# Mutating a nanobody against a Corynebacterium DUF7448 protein

The target is a DUF7448 domain-containing protein from Corynebacterium, and the sequence here may cover just one domain.

Target sequence: MSIQETLTKHLIGRRITTVDGGTLTLDDGTTLRLYESTYACCAGASGEWKILDPDRLEAAITHVEFESDGYKDFYTRVTTCRITILHKQNPIALGDGHAHSGNDGSYFSALSLEITVDGTIVHDEEVISA

The binder is a 124-residue nanobody, initially without a confident pose on the target.

Starting sequence: EVQLVESGGGLVRAGGSLRLSCAASLRNFNIDKASLGWFRQDPGKEREFVAAILWRLGFTSYPDSVKGRFTISKDNARNAVYLQMNNLKPEDTAVYYCAVRVEYEGSNEYEDYWGQGTQVTVSS

This is the structural model for those sequences.
């Protein structure tokens, strides 16, 4: 199951109640946590949720988009992702993440998505790595 | 077309601070896929990486030589990056260059563009 399909399965029809750093909480208590699942040395990964339209949080989620891309900046290799949560055509929240390879691109990191429903982890897989 | 305009260099005593600015104009490239940064160079030596920032997510990177003393930041409205340099040492004396690396969507190709440089001199 792709990340897009997993996000759609757990988000559509729900409403966002809170965001706290890398953790998004839905109206049924489901959480979606972006977290650094592995790293070596000076490599690292991080994810964060952000509310774009607090006035629309009572609206049900109707669509979600996932995108990722890789970059070779001047010093390291970086992979990024963006999760866009929408009501109809209006973005209401973003999940932004990155993973980088540390000094000279020599190391490794991964960002994973953990979904917990009723206190049980139902999804825990890598989203991006570098 | 890419144009980079640097400013903020000068003379400062050891222990002091300077803030460099770089205004970027990125035509025909998606700035969200751009990496902007600062390099420095002493005469007769190779350019040294100083700092970089990914435009979209704001991810920053630094070598150990400046980590904790230098901070790169951006201003989305002005398409500008800044380098705040604190606790300057004589060995930080160099010409500082703004640089941008741009990619086309769906391509493994990139191009690097460089500014003309601004002199930073740190006296004892």
């Amino acid at each position: 199951m792709s990340i897009q399909e997993t996000l759609t399965k757990h988000l559509i029809g729900r409403r966002i109640t809170t965001v706290d750093g890398g953790t998004l909480t839905l109206d049924d208590g489901t959480t979606l946590r972006l977290y650094e699942s592995t790293y070596a040395c000076c490599a690292g990964a991080s994810g964060e949720w952000k509310i774009l339209d607090p006035d629309r949080l009572e609206a049900a989620i109707t669509h979600v988009e996932f995108e990722s891309d890789g970059y070779k900046d001047f010093y390291t290799r970086v992979t990024t992702c963006r999760i866009t949560i929408l009501h109809k055509q209006n973005p209401i929240a973003l999940g932004d993440g990155h993973a980088h390879s540390g000094n000279d691109g020599s190391y490794f990191s991964a960002l994973s998505l953990e979904i917990t429903v009723d206190g049980t982890i139902v999804h825990d897989e890598e989203v991006i790595s570098a | 077309e890419v144009q980079l305009v640097e400013s903020g260099g000068g003379l400062v005593r050891a222990g002091g601070s300077l803030r460099l600015s770089c205004a970027a104009s990125l035509r025909n490239f998606n700035i969200d896929k751009a990496s902007l940064g600062w390099f420095r160079q002493d005469p007769g030596k190779e350019r040294e990486f100083v700092a970089a920032i990914l435009w979209r997510l704001g991810f920053t990177s630094y070598p150990d030589s400046v980590k904790g003393r230098f901070t790169i930041s951006k201003d989305n409205a002005r398409n500008a990056v800044y380098l705040q340099m604190n606790n300057l040492k004589p060995e930080d004396t160099a010409v500082y260059y703004c640089a941008v690396r741009v990619e086309y969507e769906g391509s493994n190709e990139y191009e690097d563009y460089w500014g003309q440089g601004t002199q930073v001199t740190v006296s004892s």

The target site comprises strand residues Asp69, Gly70, Tyr71, Lys72, Thr76, Val78, Thr80, His98 and His100, plus a loop of Asp73, Phe74 and Tyr75. Numbering is sequential along each chain and follows no antibody scheme.

All structures and changes in binding described here are computed, not measured. Each step mutates the best binder so far, called the parent sequence, and is compared with it. Mutations carry forward only where stated.

## 1. Gly37Val

Predicted affinity is lower with Gly37Val. The mutation puts a branched hydrophobic side chain on a CDR1 position that had none. Neither version has a convincing pose, so contacts cannot explain the difference.

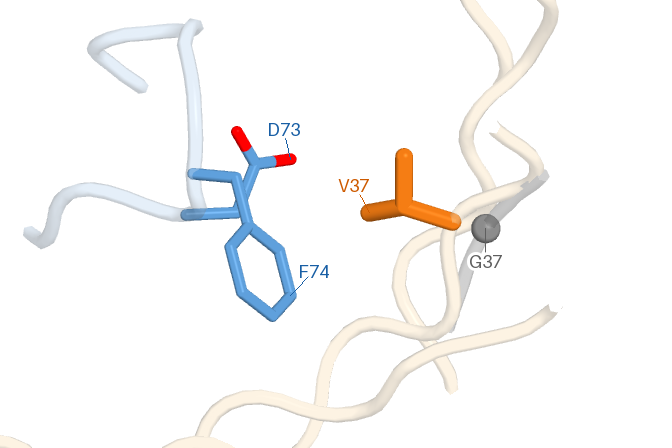
Gly37Val near target Asp73 and Phe74, with the old binder laid onto the new pose (old side chain gray, new orange, target residues blue). Only one of the repeated predictions is pictured each time, with dashes for its possible hydrogen bonds; a bond that most other predictions lack is treated as absent in the text.

## 2. Arg56Lys + Tyr104Glu

Arg56Lys + Tyr104Glu brings a large predicted gain, and both mutations enter the parent sequence. The binder now has a defined pose. Lys56 in CDR2 keeps the positive charge and only grazes target Tyr71, while Glu104 in CDR3 makes no lasting target contact. These sparse contacts do not explain the gain, and neither mutation can be credited separately.

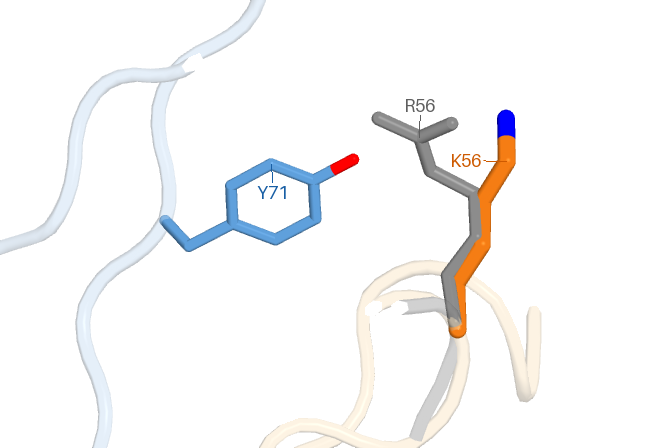
Arg56Lys beside target Tyr71, with the old binder laid onto the new pose.

## 3. Leu57Gln + Tyr110Asn

With Leu57Gln + Tyr110Asn, predicted binding is much weaker. In the parent, Leu57 in CDR2 packs against target Tyr71 and Thr80, and Tyr110 in CDR3 rests on target Lys72. The variant has no reliable pose. Both mutations trade a packing surface for a polar amide, which probably covers a target ring or a lysine's carbon chain less well.

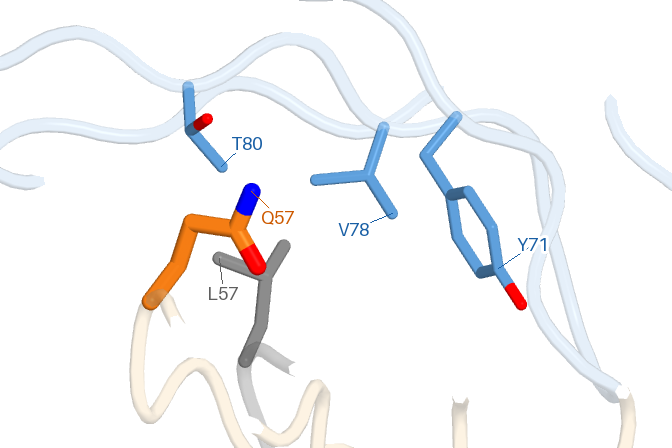
Leu57Gln with target Tyr71, Val78 and Thr80.

## 4. Gly37Leu + Ala52Ser

Gly37Leu + Ala52Ser comes out far behind in the prediction. Both binder positions adjoin target Phe74: Gly37 brushes the ring, and Ala52 in CDR2 packs against it. After the change, the binder's placement is uncertain. Leucine may crowd the space the ring needs, or serine may make its surroundings too polar.

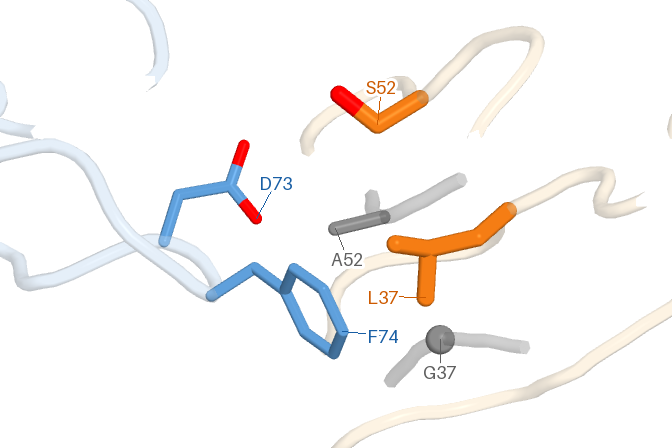
Gly37Leu and Ala52Ser near target Asp73 and Phe74.

## 5. Leu54Trp + Ser61Asn

A large predicted loss follows Leu54Trp + Ser61Asn. In the parent's CDR2, Leu54 sits against target Tyr71, Asp73 and Val78, while Ser61 hydrogen-bonds to target Asp73 and lies against target Tyr75. No dependable pose remains. Tryptophan may be too bulky for leucine's space, and asparagine, although still polar, may not reproduce serine's short reach.

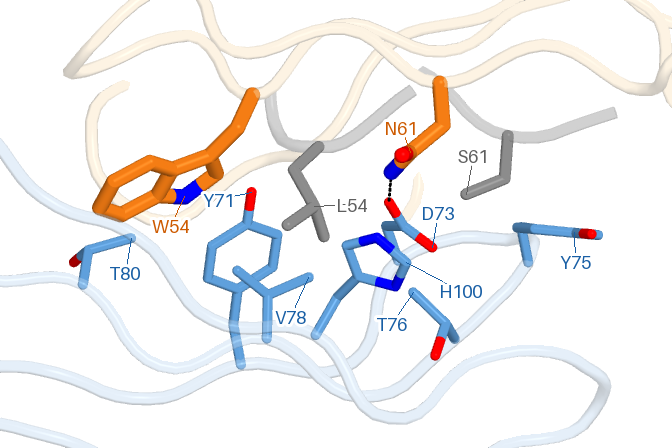
Leu54Trp and Ser61Asn with target residues including Tyr71, Asp73, Tyr75 and Val78.

## 6. Phe59Trp

Phe59Trp alone makes predicted affinity much lower. Phe59 in CDR2 lies on target Val78 and His100, a mixed aliphatic and aromatic surface that suits a flat ring. With tryptophan, the pose becomes unresolved. The larger ring system may be hard to accommodate alongside this parent's other side chains.

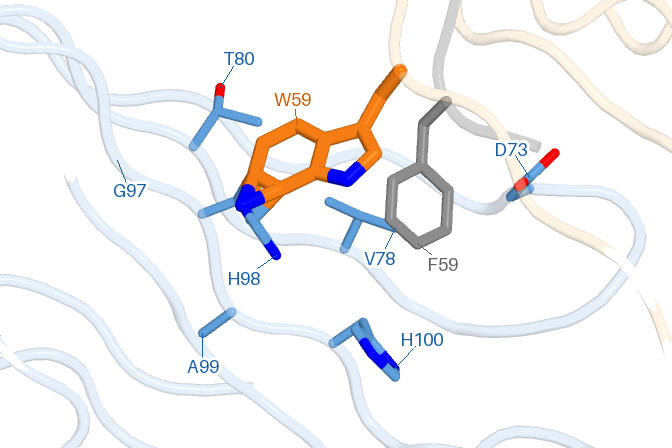
Phe59Trp with target residues including Val78, His98 and His100.

## 7. Gly37Asp + Ala99Pro

Predicted binding is far weaker for Gly37Asp + Ala99Pro. Target Phe74, lightly touched by binder Gly37, also packs against Ala99 at the base of CDR3. The variant cannot be placed with confidence. Aspartate would bring a charge close to a hydrophobic ring, while proline removes a backbone NH and could distort the start of CDR3.

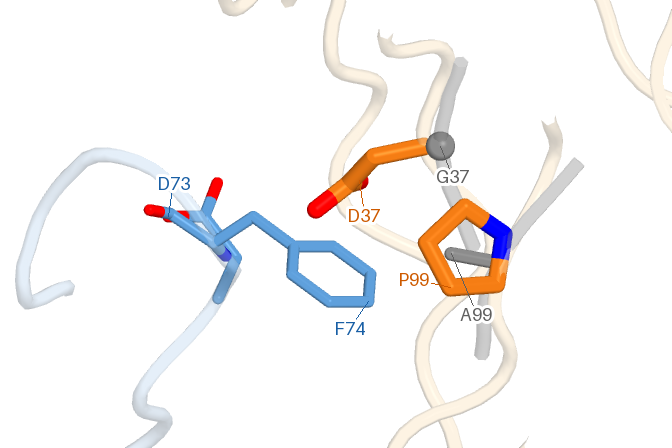
Gly37Asp and Ala99Pro near target Asp73 and Phe74, laid onto the parent's pose.

## 8. Leu54Ile

Leu54Ile comes out ahead in the prediction and joins the parent sequence. Binder Ile54 meets the same target residues as leucine did: Tyr71, Asp73 and Val78. The contacts alone therefore do not explain the gain. Isoleucine has the same size but branches closer to the backbone, which may improve the fit or steady this part of CDR2.

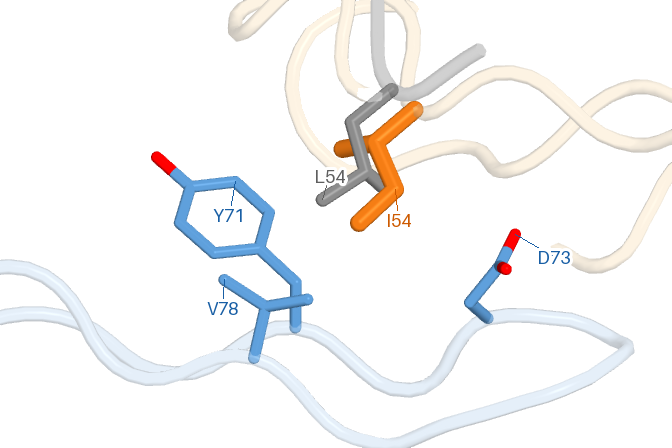
Leu54Ile against target Tyr71, Asp73 and Val78.

## 9. Phe59Val

Phe59Val produces a large predicted loss. In the current parent, binder Phe59 spans target Thr76, Val78 and His100, whereas the valine variant has no trustworthy pose. Valine is hydrophobic too, but is probably too short to cover this patch, and it offers no aromatic face to the histidine.

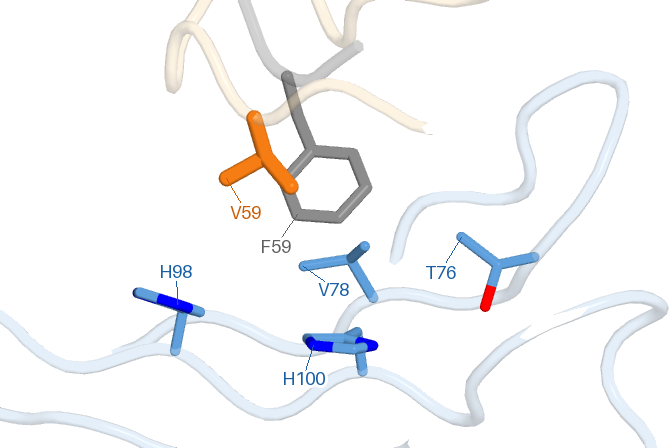
Phe59Val with target Thr76, Val78, His98 and His100.

## 10. Leu36Ser + Lys56Phe

Predicted affinity is much lower with Leu36Ser + Lys56Phe. Beforehand, Leu36 in CDR1 only skims target Phe74, and binder Lys56 now packs against target Tyr71. Afterwards, the pose is undefined. A rigid phenyl ring may fit beside the tyrosine less easily than a flexible lysine, or the small serine may leave CDR1 poorly supported.

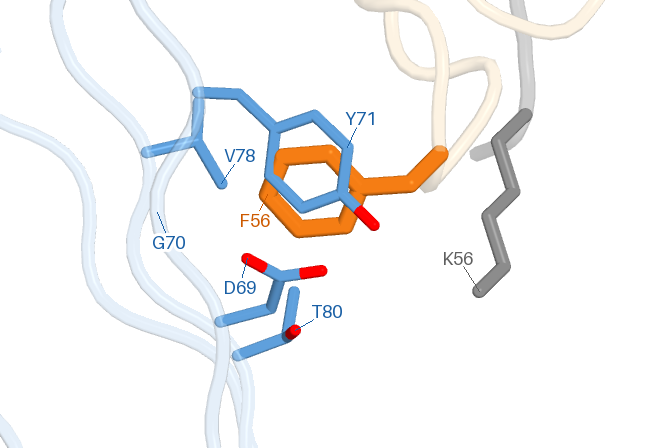
Lys56Phe near target Asp69, Gly70 and Tyr71, laid onto the parent's pose.

## 11. Lys56Asn + Val100Phe

Lys56Asn + Val100Phe falls behind in the prediction. Binder Asn56 hydrogen-bonds to target Tyr71 in place of lysine's packing, and Phe100 in CDR3 makes only the glancing contact with target Phe74 that valine did. Elsewhere, binder Lys33 gains packing on target Tyr71, while binder Phe59 loses target Thr76. The cause is unclear, but a new hydrogen bond evidently does not guarantee a predicted gain.

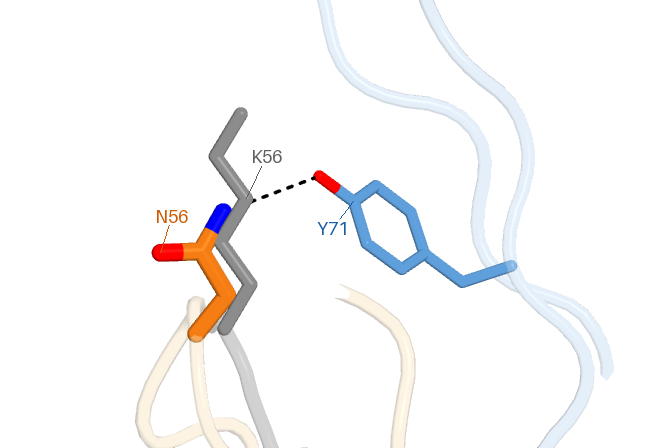
Lys56Asn beside target Tyr71.

## 12. Ser35Lys + Ile54Tyr

Ser35Lys + Ile54Tyr leaves predicted binding much weaker. Ser35 in CDR1 hydrogen-bonds to target Asp73 and sits against both it and target Phe74, while binder Ile54 fits between target Tyr71, Asp73 and Val78. The variant lacks a credible pose. Lysine could in principle pair with the aspartate, but both replacements are larger and may overfill a close interface.

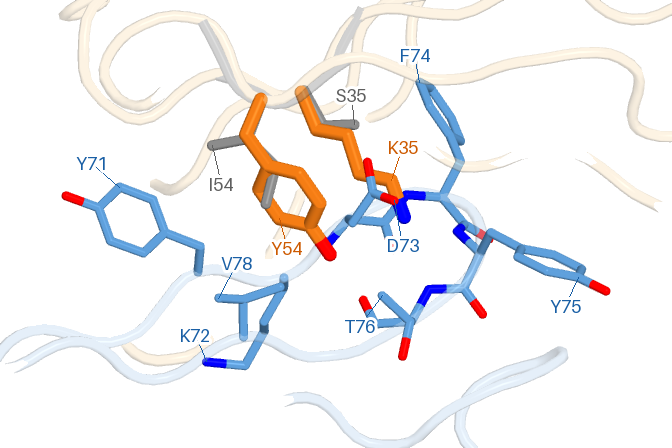
Ser35Lys and Ile54Tyr with target residues including Tyr71, Asp73, Phe74 and Val78, laid onto the parent's pose.

## 13. Ile53Leu

Predicted affinity is essentially unchanged by Ile53Leu, and the parent keeps isoleucine. Either residue at this CDR2 position makes only marginal contact with target Asp73. Swapping the same two isomers matters at neighbouring position 54, probably because that side chain sits squarely in the interface.

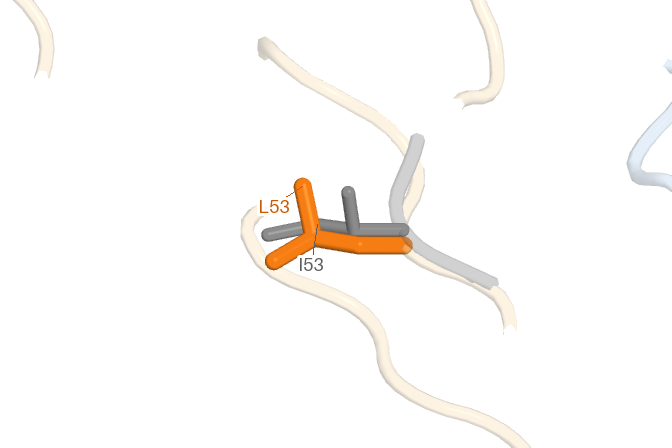
Close-up of Ile53Leu, with no target residue near enough to be drawn.

## 14. Ile54Thr + Phe59Trp

Ile54Thr + Phe59Trp gives a large predicted loss. The parent's Ile54 and Phe59 both lean on target Val78, with the first also reaching target Tyr71 and Asp73, and the second target Thr76 and His100. The variant has no settled pose. Threonine keeps isoleucine's branching but is smaller and polar, which may weaken this shared packing. Its effect cannot be separated from tryptophan's.

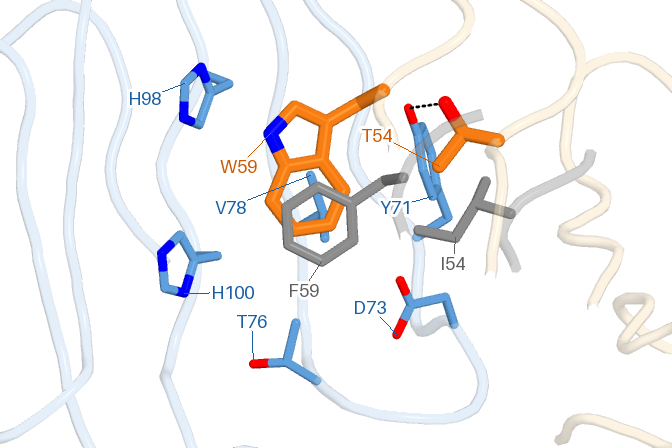
Ile54Thr and Phe59Trp with target residues including Tyr71, Asp73, Val78 and His100.

## 15. Leu36His + Phe59Trp

Predicted binding is stronger with Leu36His + Phe59Trp, and both mutations pass into the parent sequence. Binder His36, like leucine, just brushes target Phe74. Binder Trp59 retains target Val78 and His100, gives up Thr76 and reaches His98, so its broader ring now meets both histidines.

Tryptophan accompanies large predicted losses in steps 6 and 14, so its value appears to depend on context. Here it has Ile54 and His36 for company, either of which might help accommodate it, but no variant isolates the reason.

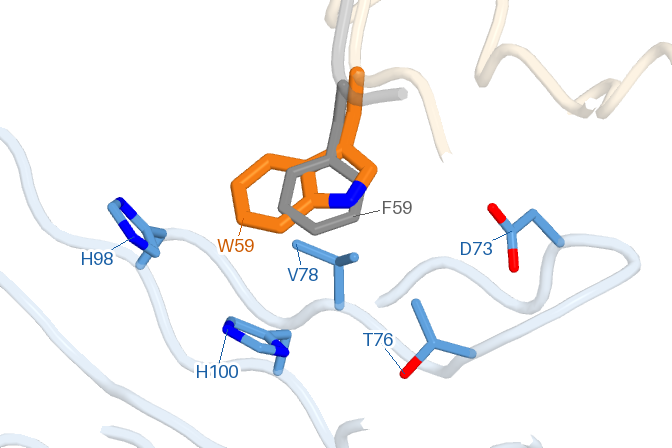
Phe59Trp with target Asp73, Thr76, Val78, His98 and His100.

## 16. Lys33Arg + Ala52Glu

Lys33Arg + Ala52Glu ends up far behind in the prediction. In this parent, Lys33 in CDR1 forms a salt bridge with target Asp69, hydrogen-bonds to the backbone of target Gly70 and lies along target Tyr71. Binder Ala52 lightly touches target Asp73 and Phe74. The mutations leave no confident pose. Arginine keeps the charge but changes the geometry, while glutamate may crowd the loop and repel its aspartate.

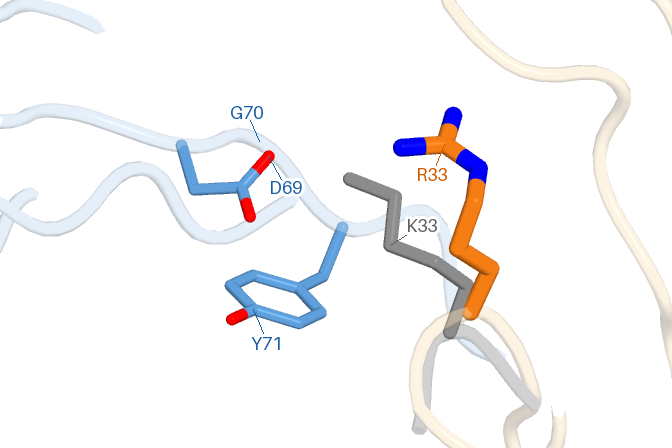
Lys33Arg near target Asp69, Gly70 and Tyr71, laid onto the parent's pose.

## 17. Ser61Asp + Tyr110Gly

The prediction shows a large loss for Ser61Asp + Tyr110Gly. Binder Ser61 rests against target Tyr75, and binder Tyr110 against target Lys72, but the variant has no clear placement. Aspartate may be unwelcome so near target Asp73. Glycine removes the ring covering the lysine and may also loosen CDR3.

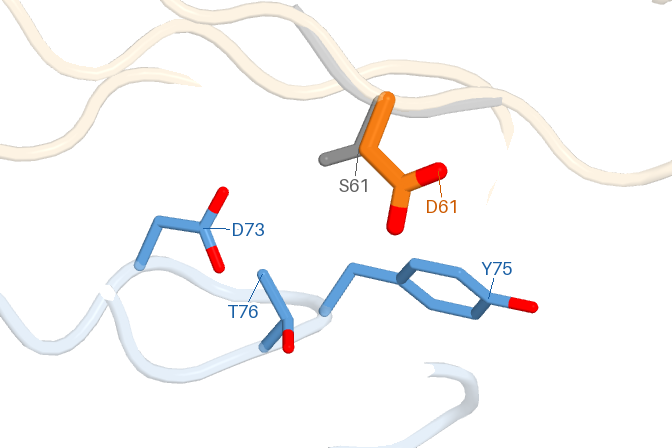
Ser61Asp near target Asp73, Tyr75 and Thr76, laid onto the parent's pose.

## 18. Gly37Asn + Ile54Val

With Gly37Asn + Ile54Val, predicted affinity is far lower. The parent's Gly37 grazes target Phe74 and its Ile54 packs against target Tyr71, Asp73 and Val78; the variant has no reliable pose. Asparagine may intrude on the phenylalanine's space, while valine, one carbon short of isoleucine, may leave a gap.

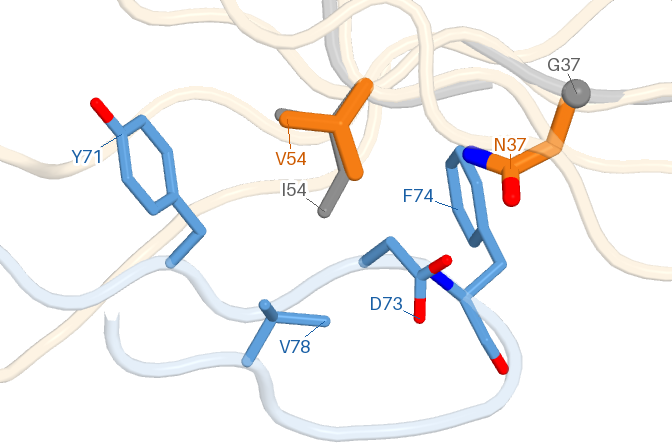
Gly37Asn and Ile54Val with target Tyr71, Asp73, Phe74 and Val78, laid onto the parent's pose.

## The resulting design

The best design is the parent sequence from step 15, carrying Leu36His + Leu54Ile + Arg56Lys + Phe59Trp + Tyr104Glu. Its predicted binding is much stronger than the starting design's, although the modelled interface is only moderately confident.

Final sequence: EVQLVESGGGLVRAGGSLRLSCAASLRNFNIDKASHGWFRQDPGKEREFVAAIIWKLGWTSYPDSVKGRFTISKDNARNAVYLQMNNLKPEDTAVYYCAVRVEEEGSNEYEDYWGQGTQVTVSS

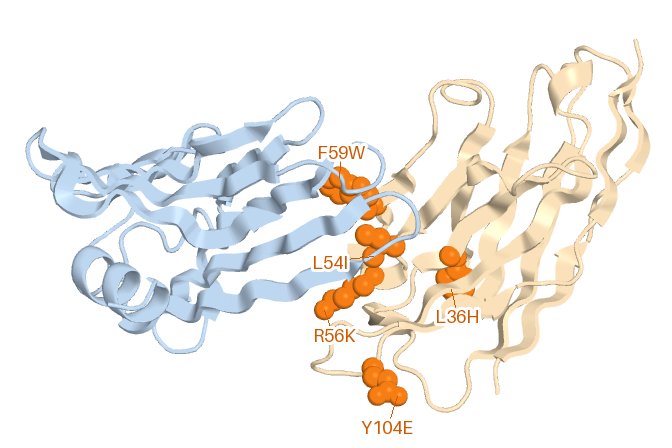
The whole final complex, with the target pale blue, the binder pale orange and side chains that differ from the start as orange spheres.

## What this target wants from a binder

The predictions favor a largely hydrophobic cradle for the target's loop. Target Phe74 meets binder framework residues Phe39 and Phe49, along with CDR3 residues Ala99, Arg101 and Asp112, while target Tyr75 meets binder Phe49 and Ser61. Small residues at binder positions 35, 37, 52, 61 and 99 appear to leave the loop room.

On the strands, the predictions favor closely fitted packing from CDR2. Binder Ile54 and Leu57 supply aliphatic surfaces for target Tyr71 and Val78, with isoleucine preferred to leucine at 54. Binder position 59 appears to need an aromatic ring over target Val78 and His100. Tryptophan also reaches target His98, but comes out ahead only alongside binder His36 and Ile54.

The favored design adds specific polar contacts. Binder Lys33 engages target Asp69 and the Gly70 backbone, binder Arg101 hydrogen-bonds to the backbone of target Asp73, and the backbone of binder Asn108 bonds to target Lys72, which binder Tyr110 also covers. Binder Lys56 and Glu104 are worth keeping together, although their predicted benefit is unexplained.

The predictions argue against bulk or added charge beside target Asp73 and Phe74, against larger or smaller residues at binder position 54, and against stripping packing surface from binder positions 57, 59 and 110. Most of these cautions come from paired mutations, so they are less certain for any one position.